The starting design was a 115-residue nanobody set against a cytochrome c from Verrucomicrobiota. All complexes were modelled, and every outcome is a prediction drawn from them rather than a measurement.

Target: MSKLTTIVALAWMMVGSTALVKADDTPLGKEMGAMNDAFKALSKETDPVKGAALAREAAEASLKGIPLTPVFITDMIPDPKEKAKAVADYRKMMAQAFIVFCDIETAFIDGKTEDVAKLVKDAKALKKEGHNKYIEEE

Starting binder: EVQLVESGGGLVQTGDSLRLSCAASGSTSGLYVLAWFRQAPGKQRELVARVIGEDNIYYADFAKVRFTISRDTAKQTVYLQMSSLRPEDTAVYYCAVIYNYQLYWGQGTQVTVSS

Here is the predicted structure of the unmutated complex.
Amino acid sequence: MSKLTTIVALAWMMVGSTALVKADDTPLGKEMGAMNDAFKALSKETDPVKGAALAREAAEASLKGIPLTPVFITDMIPDPKEKAKAVADYRKMMAQAFIVFCDIETAFIDGKTEDVAKLVKDAKALKKEGHNKYIEEE
Amino acid sequence: EVQLVESGGGLVQTGDSLRLSCAASGSTSGLYVLAWFRQAPGKQRELVARVIGEDNIYYADFAKVRFTISRDTAKQTVYLQMSSLRPEDTAVYYCAVIYNYQLYWGQGTQVTVSS
């Protein structure tokens, strides 16, 4: 995507006194949506094959989200040292989510339904913490 | 879609107070991070204050004593109360929110402080 084309389009649309932004077009928004959709589906899934596939989808989305820094960190943390630490913390939390989703995939494959329930709780806690810190209220 | 409209700017004298308002409309459920920025002529846009949720507030050093950010969730409005204004506070003030992984900006309201 050309940076110049995007800037010109946004500036032109703002002539109407209303800030217009490309909602749902951000790379991070796409991956967080995919992760959330897969996570919601796997939480209700009873078929181990389908559950494992959904867990893999959630893991892949969380992995793709690691290099995608939230706008809270880029735009709302002015001190460079604190910003750098927040980037590292965000990446760590996304990596932890990836690990939990991989464990959920394995638990589905092994047919360990109690392990899946516990790991789903762990994933919910990580998602809520990351959203409250860096993205938006749950 | 979130739309932001600032108001309350104007020309004032050193020592005066102003209250800026920012009304949010559209898909406003879940607005969590709300902020005021300012941009003086020839300078970069800088954070003035932000509120996370209801009471997690940050102020830039120049704003800590003289400015107060607040929100009214029922009215979907964020405020910046500015007191003891100085000529160096002259800038366009922008409201900003984070929604759906994106930063939304208002059109800005001019504040001009004469000596």

Residues are numbered sequentially along each chain, not by an antibody scheme. The binder's Val33, Ala35, Phe37, Leu47, Arg50, Ile52, Tyr58 and Ile98 covered a hydrophobic patch formed by the target's Val71, Phe72, Met76 and Pro78. In CDR3, Tyr101 lay against the target helices at Leu28, Gly29, Met32 and His131, while Tyr32 in CDR1 met the target's Asn132 and acidic tail. Each step edited the best binder so far, called the parent.

## Step 1: position 50

The Arg50 to Ser form of the binder was predicted to grip the target far less tightly. In CDR2, Arg50 had lain against the target's Phe72 and Met76 and hydrogen-bonded to the Met76 backbone. The variant could not be placed reliably, plausibly because serine is too short for either role.

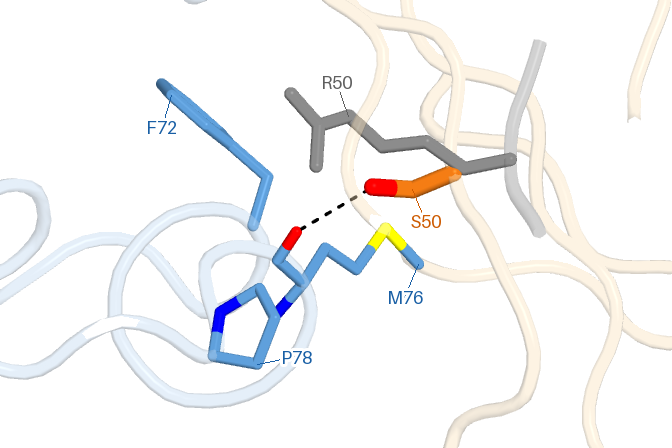
Arg50 to Ser near target Phe72, Met76 and Pro78, with the old side chain gray, the new one orange and target residues blue. In every panel, a dashed line is a polar contact in that particular model; the description keeps to bonds found in a majority of the models.

## Step 2: positions 35 and 102

The computed binding call for Ala35 to Leu with Gln102 to Glu was a large loss. Ala35 had touched the target's Met76, and Gln102 had hydrogen-bonded to the backbone of its Ala23. No dependable pose emerged. Leucine may have crowded the patch, or glutamate may have missed the amide donor, but the edits were not separated.

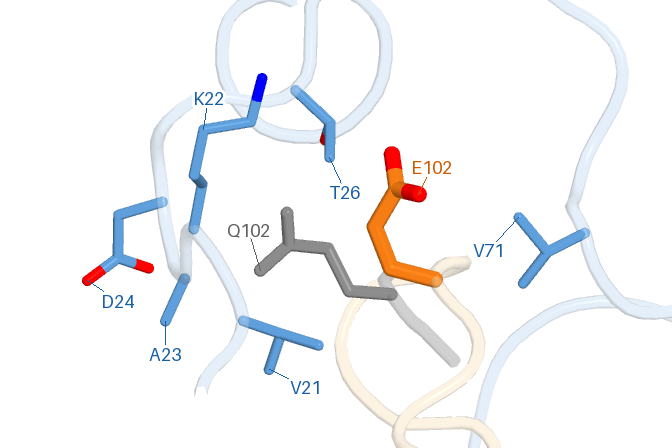
Gln102 to Glu, overlaid on the parent's pose, near target Ala23 and Thr26.

## Step 3: position 52

With Ile52 to Val in CDR2, the modelled association seemed to improve. Both side chains rested on the target's Phe72, and the pose shifted, so the contacts alone did not explain the gain. This variant became the parent.

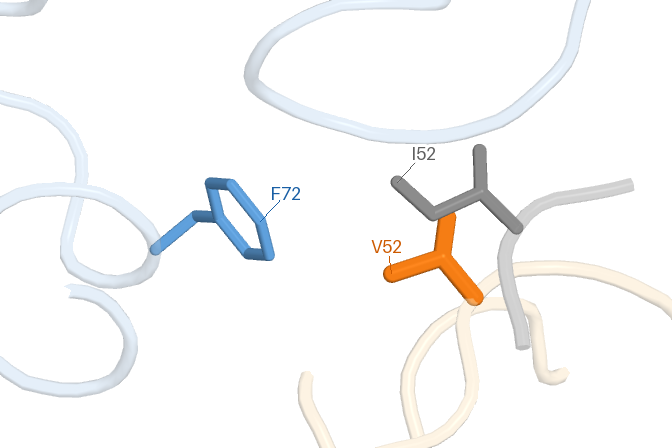
Ile52 to Val beside target Phe72.

## Step 4: position 103

The Leu103 to His variant was expected to lose much of its affinity. In CDR3, leucine had lain against the target's Val71 and Asp75. The binder's placement became uncertain, suggesting that a rigid, polar ring fitted this edge of the patch poorly.

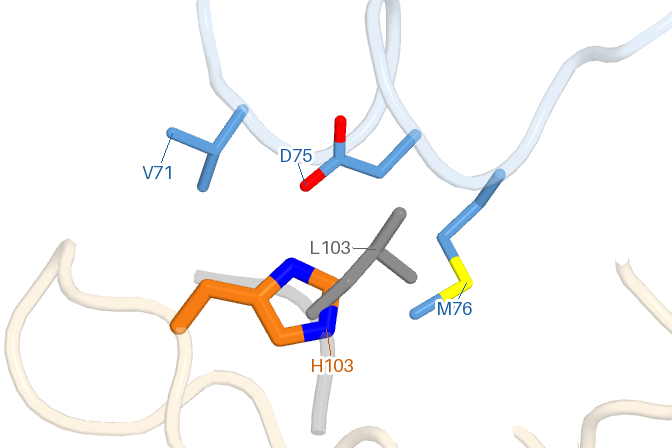
Leu103 to His near target Val71, Asp75 and Met76.

## Step 5: position 98

In the Ile98 to Val variant, the binder's predicted hold was weaker. Isoleucine in CDR3 had spanned the target's Val71, Phe72 and Met76, whereas valine reached only Val71, so the missing carbon probably left the patch underfilled. As the pose shifted, the binder's Tyr101 gained contact with target His131, but its Tyr32 lost a hydrogen bond to the target's Asn132 backbone.

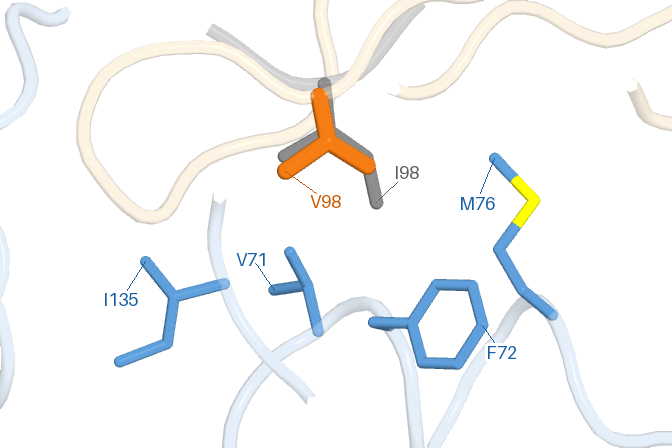
Ile98 to Val near target Val71, Phe72 and Met76.

## Step 6: positions 33 and 103

For predicted binding, Val33 to Thr with Leu103 to Thr was beneficial. Thr33, similar in shape to valine, kept the contacts with target Phe72 and Met76. Thr103 exchanged packing on target Val71 and Asp75 for a hydrogen bond to Asp75, a natural partner for a hydroxyl. The binder's Leu47 lost contact with target Met76. The new bond may have helped, though neither edit was tested alone. Both were carried forward.

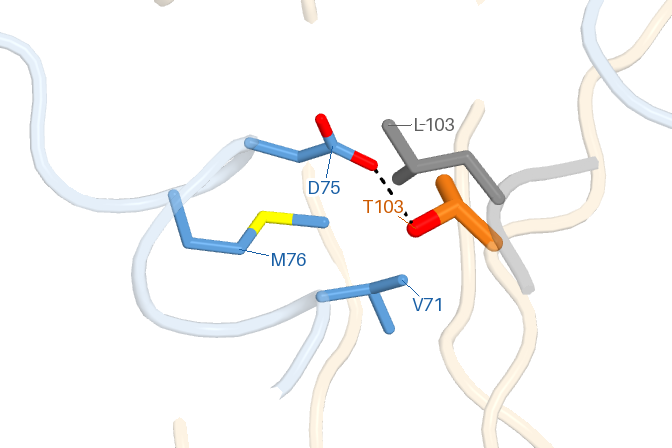
Leu103 to Thr near target Val71, Asp75 and Met76.

## Step 7: positions 50 and 101

The form carrying Arg50 to Glu and Tyr101 to Leu was predicted to grip far less tightly, and its pose was unresolved. Glutamate could not donate arginine's hydrogen bond to the target's Met76 backbone. Leucine removed the ring that had covered target Leu28, Gly29, Met32 and Ile135. Either change might have sufficed.

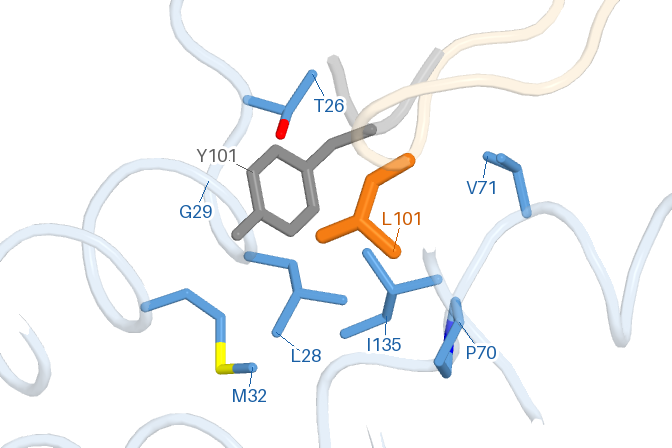
Tyr101 to Leu, overlaid on the parent's pose, near target Leu28, Gly29, Met32 and Ile135.

## Step 8: positions 99 and 101

The computed call for Tyr99 to His with Tyr101 to His was a loss. Tyr99 had only grazed the target's Glu136, and His99 made no lasting contact. His101 kept target Gly29 and Met32 but lost Leu28 and Ile135, while the binder's Tyr32 lost target Glu137. The smaller, more polar ring at 101 was a plausible, though unisolated, cause.

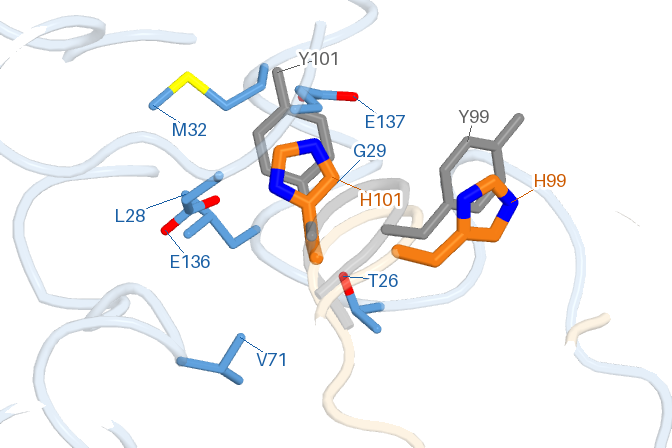
Tyr101 to His and Tyr99 to His near target Leu28, Gly29, Met32 and Glu136.

## Step 9: positions 32, 50 and 103

With Tyr32 to Leu, Arg50 to Lys and Thr103 to Val, the modelled association seemed to deteriorate sharply, leaving no trustworthy pose. The edits removed a ring lying along the target's tail, the guanidinium group near its Met76 and the hydroxyl bonded to its Asp75. Keeping a positive charge at 50 did not rescue this combination.

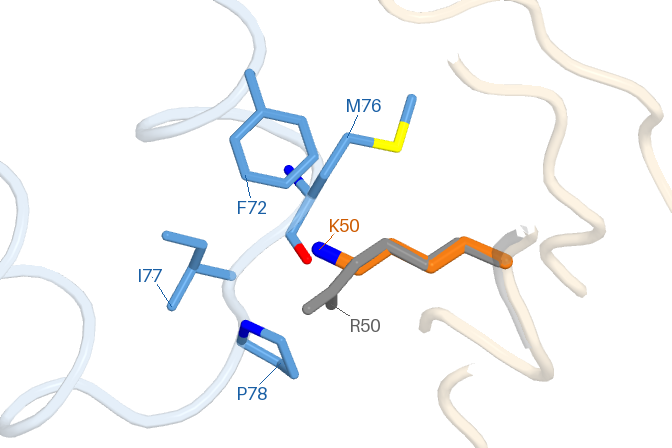
Arg50 to Lys, overlaid on the parent's pose, near target Phe72, Met76 and Pro78.

## Step 10: position 33

The Thr33 to Leu variant was expected to lose affinity. Leucine touched the same target residues, Phe72 and Met76, so the contacts gave no explanation. This CDR1 site may prefer a compact, beta-branched side chain such as valine or threonine.

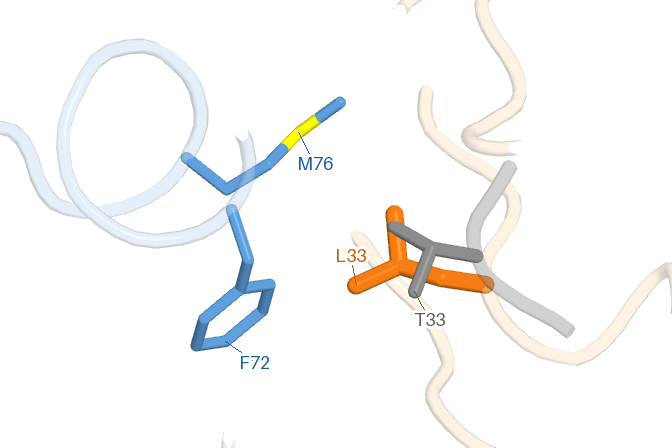
Thr33 to Leu beside target Phe72 and Met76.

## Step 11: positions 29, 52 and 99

In the variant with Ser29 to Thr, Val52 to His and Tyr99 to Glu, the predicted hold was stronger. His52 kept target Phe72, added Lys133, Tyr134 and Ile135, and hydrogen-bonded to the His131 backbone, as suits a ring that can both pack and donate. In CDR1, Thr29 met target Glu136, Glu137 and Glu138, where serine had made no stable contact. Glu99, like tyrosine, only brushed target Glu136.

Elsewhere, the binder's Tyr32 bonded to the target's His131 backbone and its Ile98 reached target Glu136, while Thr33 lost target Met76 and Tyr101 lost target Ile135. Broader coverage of the target's C-terminal end probably helped, though no single edit could be credited. All three entered the parent.

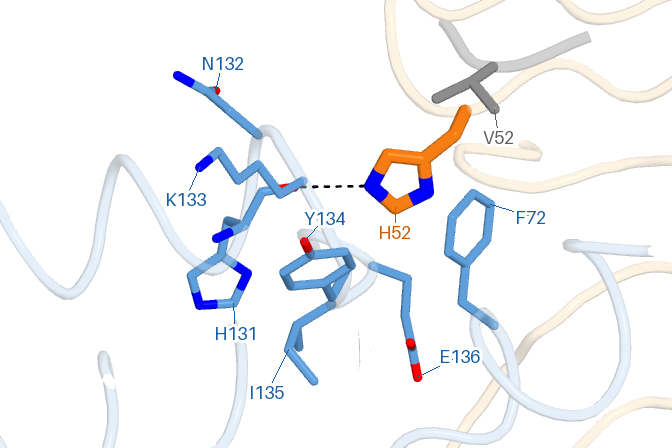
Val52 to His near target Phe72 and His131 through Glu136.

## Step 12: positions 52, 58 and 102

For predicted binding, His52 to Trp with Tyr58 to Met and Gln102 to Met was strongly detrimental. No reliable pose was found. Tryptophan may have been too bulky between target Phe72 and Tyr134, and methionine at 58 removed a ring resting on target Pro78. Gln102 had made only glancing contacts in the parent.

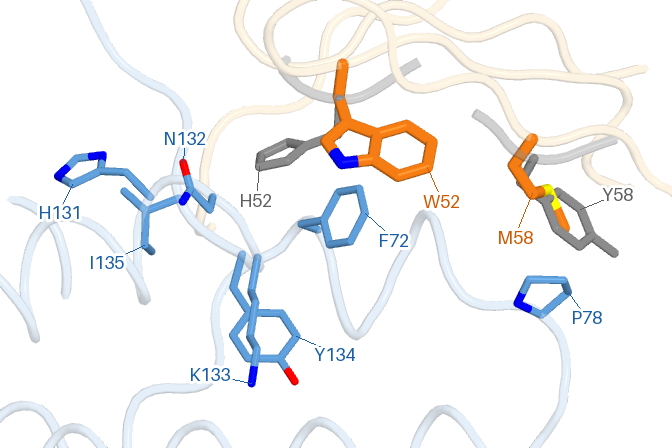
His52 to Trp and Tyr58 to Met, overlaid on the parent's pose, near target Phe72, Pro78 and Tyr134.

## Step 13: positions 28, 52 and 102

The form carrying Thr28 to Lys, His52 to Gln and Gln102 to Phe was predicted to grip far less tightly and could not be positioned with confidence. Thr28 and Gln102 had been marginal to the interface. Losing histidine's ring against target Phe72 and Lys133 to Ile135 was therefore one likely cause, although the larger newcomers could also have interfered.

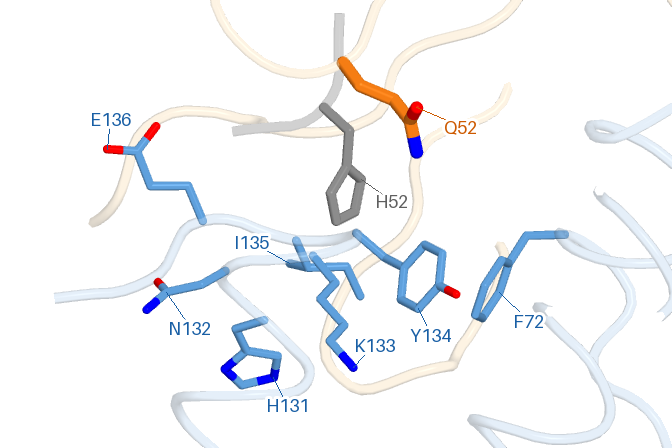
His52 to Gln near target Phe72 and His131 through Glu136.

## Step 14: positions 32 and 101

The computed call for Tyr32 to Ile with Tyr101 to Arg was a large loss. Ile32 lost the hydrogen bond to the target's His131 backbone and merely skimmed its Glu137. Arg101 kept target Gly29 and a backbone hydrogen bond to Glu136, but lost Leu28 and Met32, nonpolar partners probably better served by a ring. The binder's Thr29 and His52 also shed contacts.

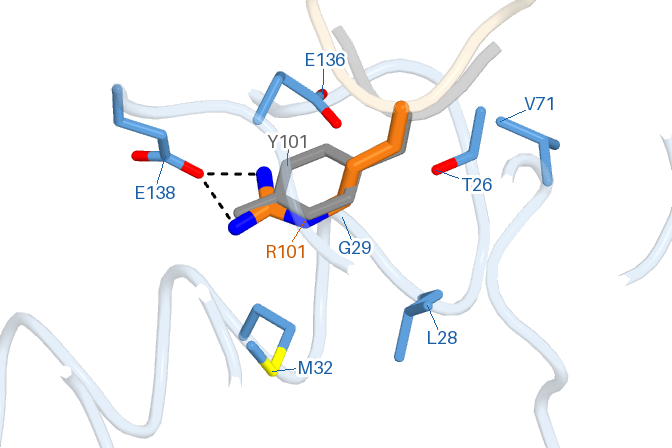
Tyr101 to Arg near target Leu28, Gly29, Met32 and Glu136.

## Step 15: positions 100, 102 and 104

With Asn100 to Gln, Gln102 to Lys and Tyr104 to Leu, the modelled association seemed to deteriorate greatly. Asn100 had touched target Ala23 and bonded through its backbone to target Glu136, while the other two contributed little directly. The variant had no well-defined pose. CDR3 may have changed shape, but the contacts did not identify a cause.

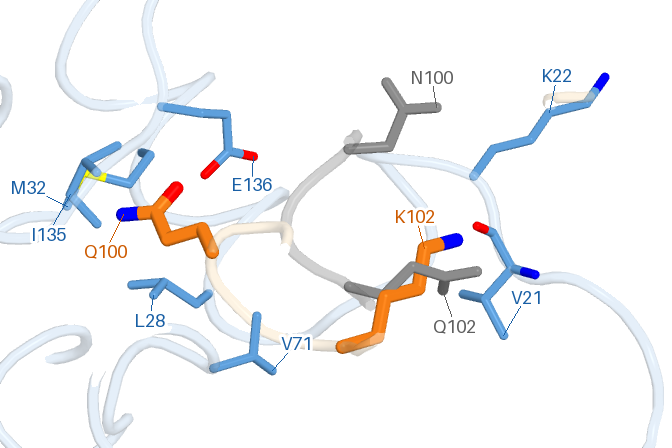
Asn100 to Gln and Gln102 to Lys, overlaid on the parent's pose, near target Val21, Lys22 and Glu136.

## The final design and the target's preferences

The best design came from step 11. It had a confidently modelled interface and was predicted to bind far better than the start, from which it differed by Thr29, Thr33, His52, Glu99 and Thr103.

Final binder: EVQLVESGGGLVQTGDSLRLSCAASGSTTGLYTLAWFRQAPGKQRELVARVHGEDNIYYADFAKVRFTISRDTAKQTVYLQMSSLRPEDTAVYYCAVIENYQTYWGQGTQVTVSS

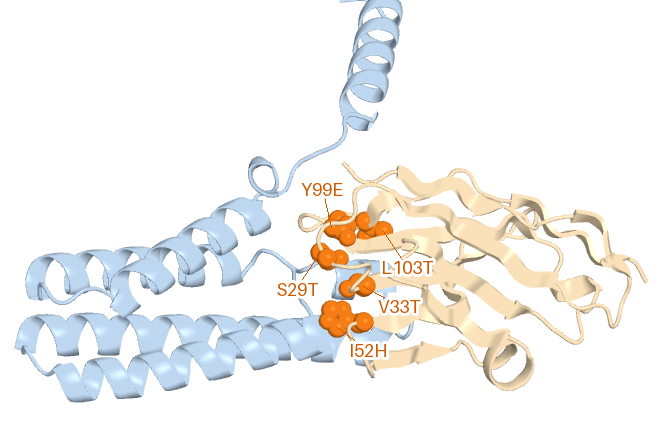
The whole final complex, with the target pale blue, the binder pale orange and side chains that differ from the start as orange spheres.

Over the target's Val71, Phe72 and Met76, the predictions favored a binder with isoleucine at 98, a compact residue at 33 and arginine at 50 bonding to the Met76 backbone. Around that core, partly on evidence from combined edits, they favored tyrosine at 101 against target Leu28 and Met32, and threonine at 103 facing target Asp75. At the target's C-terminal end, they favored His52 and Tyr32 bonding to the His131 backbone, with Thr29 along the acidic tail.

The clearest edits to avoid were serine at 50, valine at 98, leucine at 33 and histidine at 103. Every combination that replaced the binder's Tyr32, Arg50, His52 or Tyr101 was also predicted to weaken binding.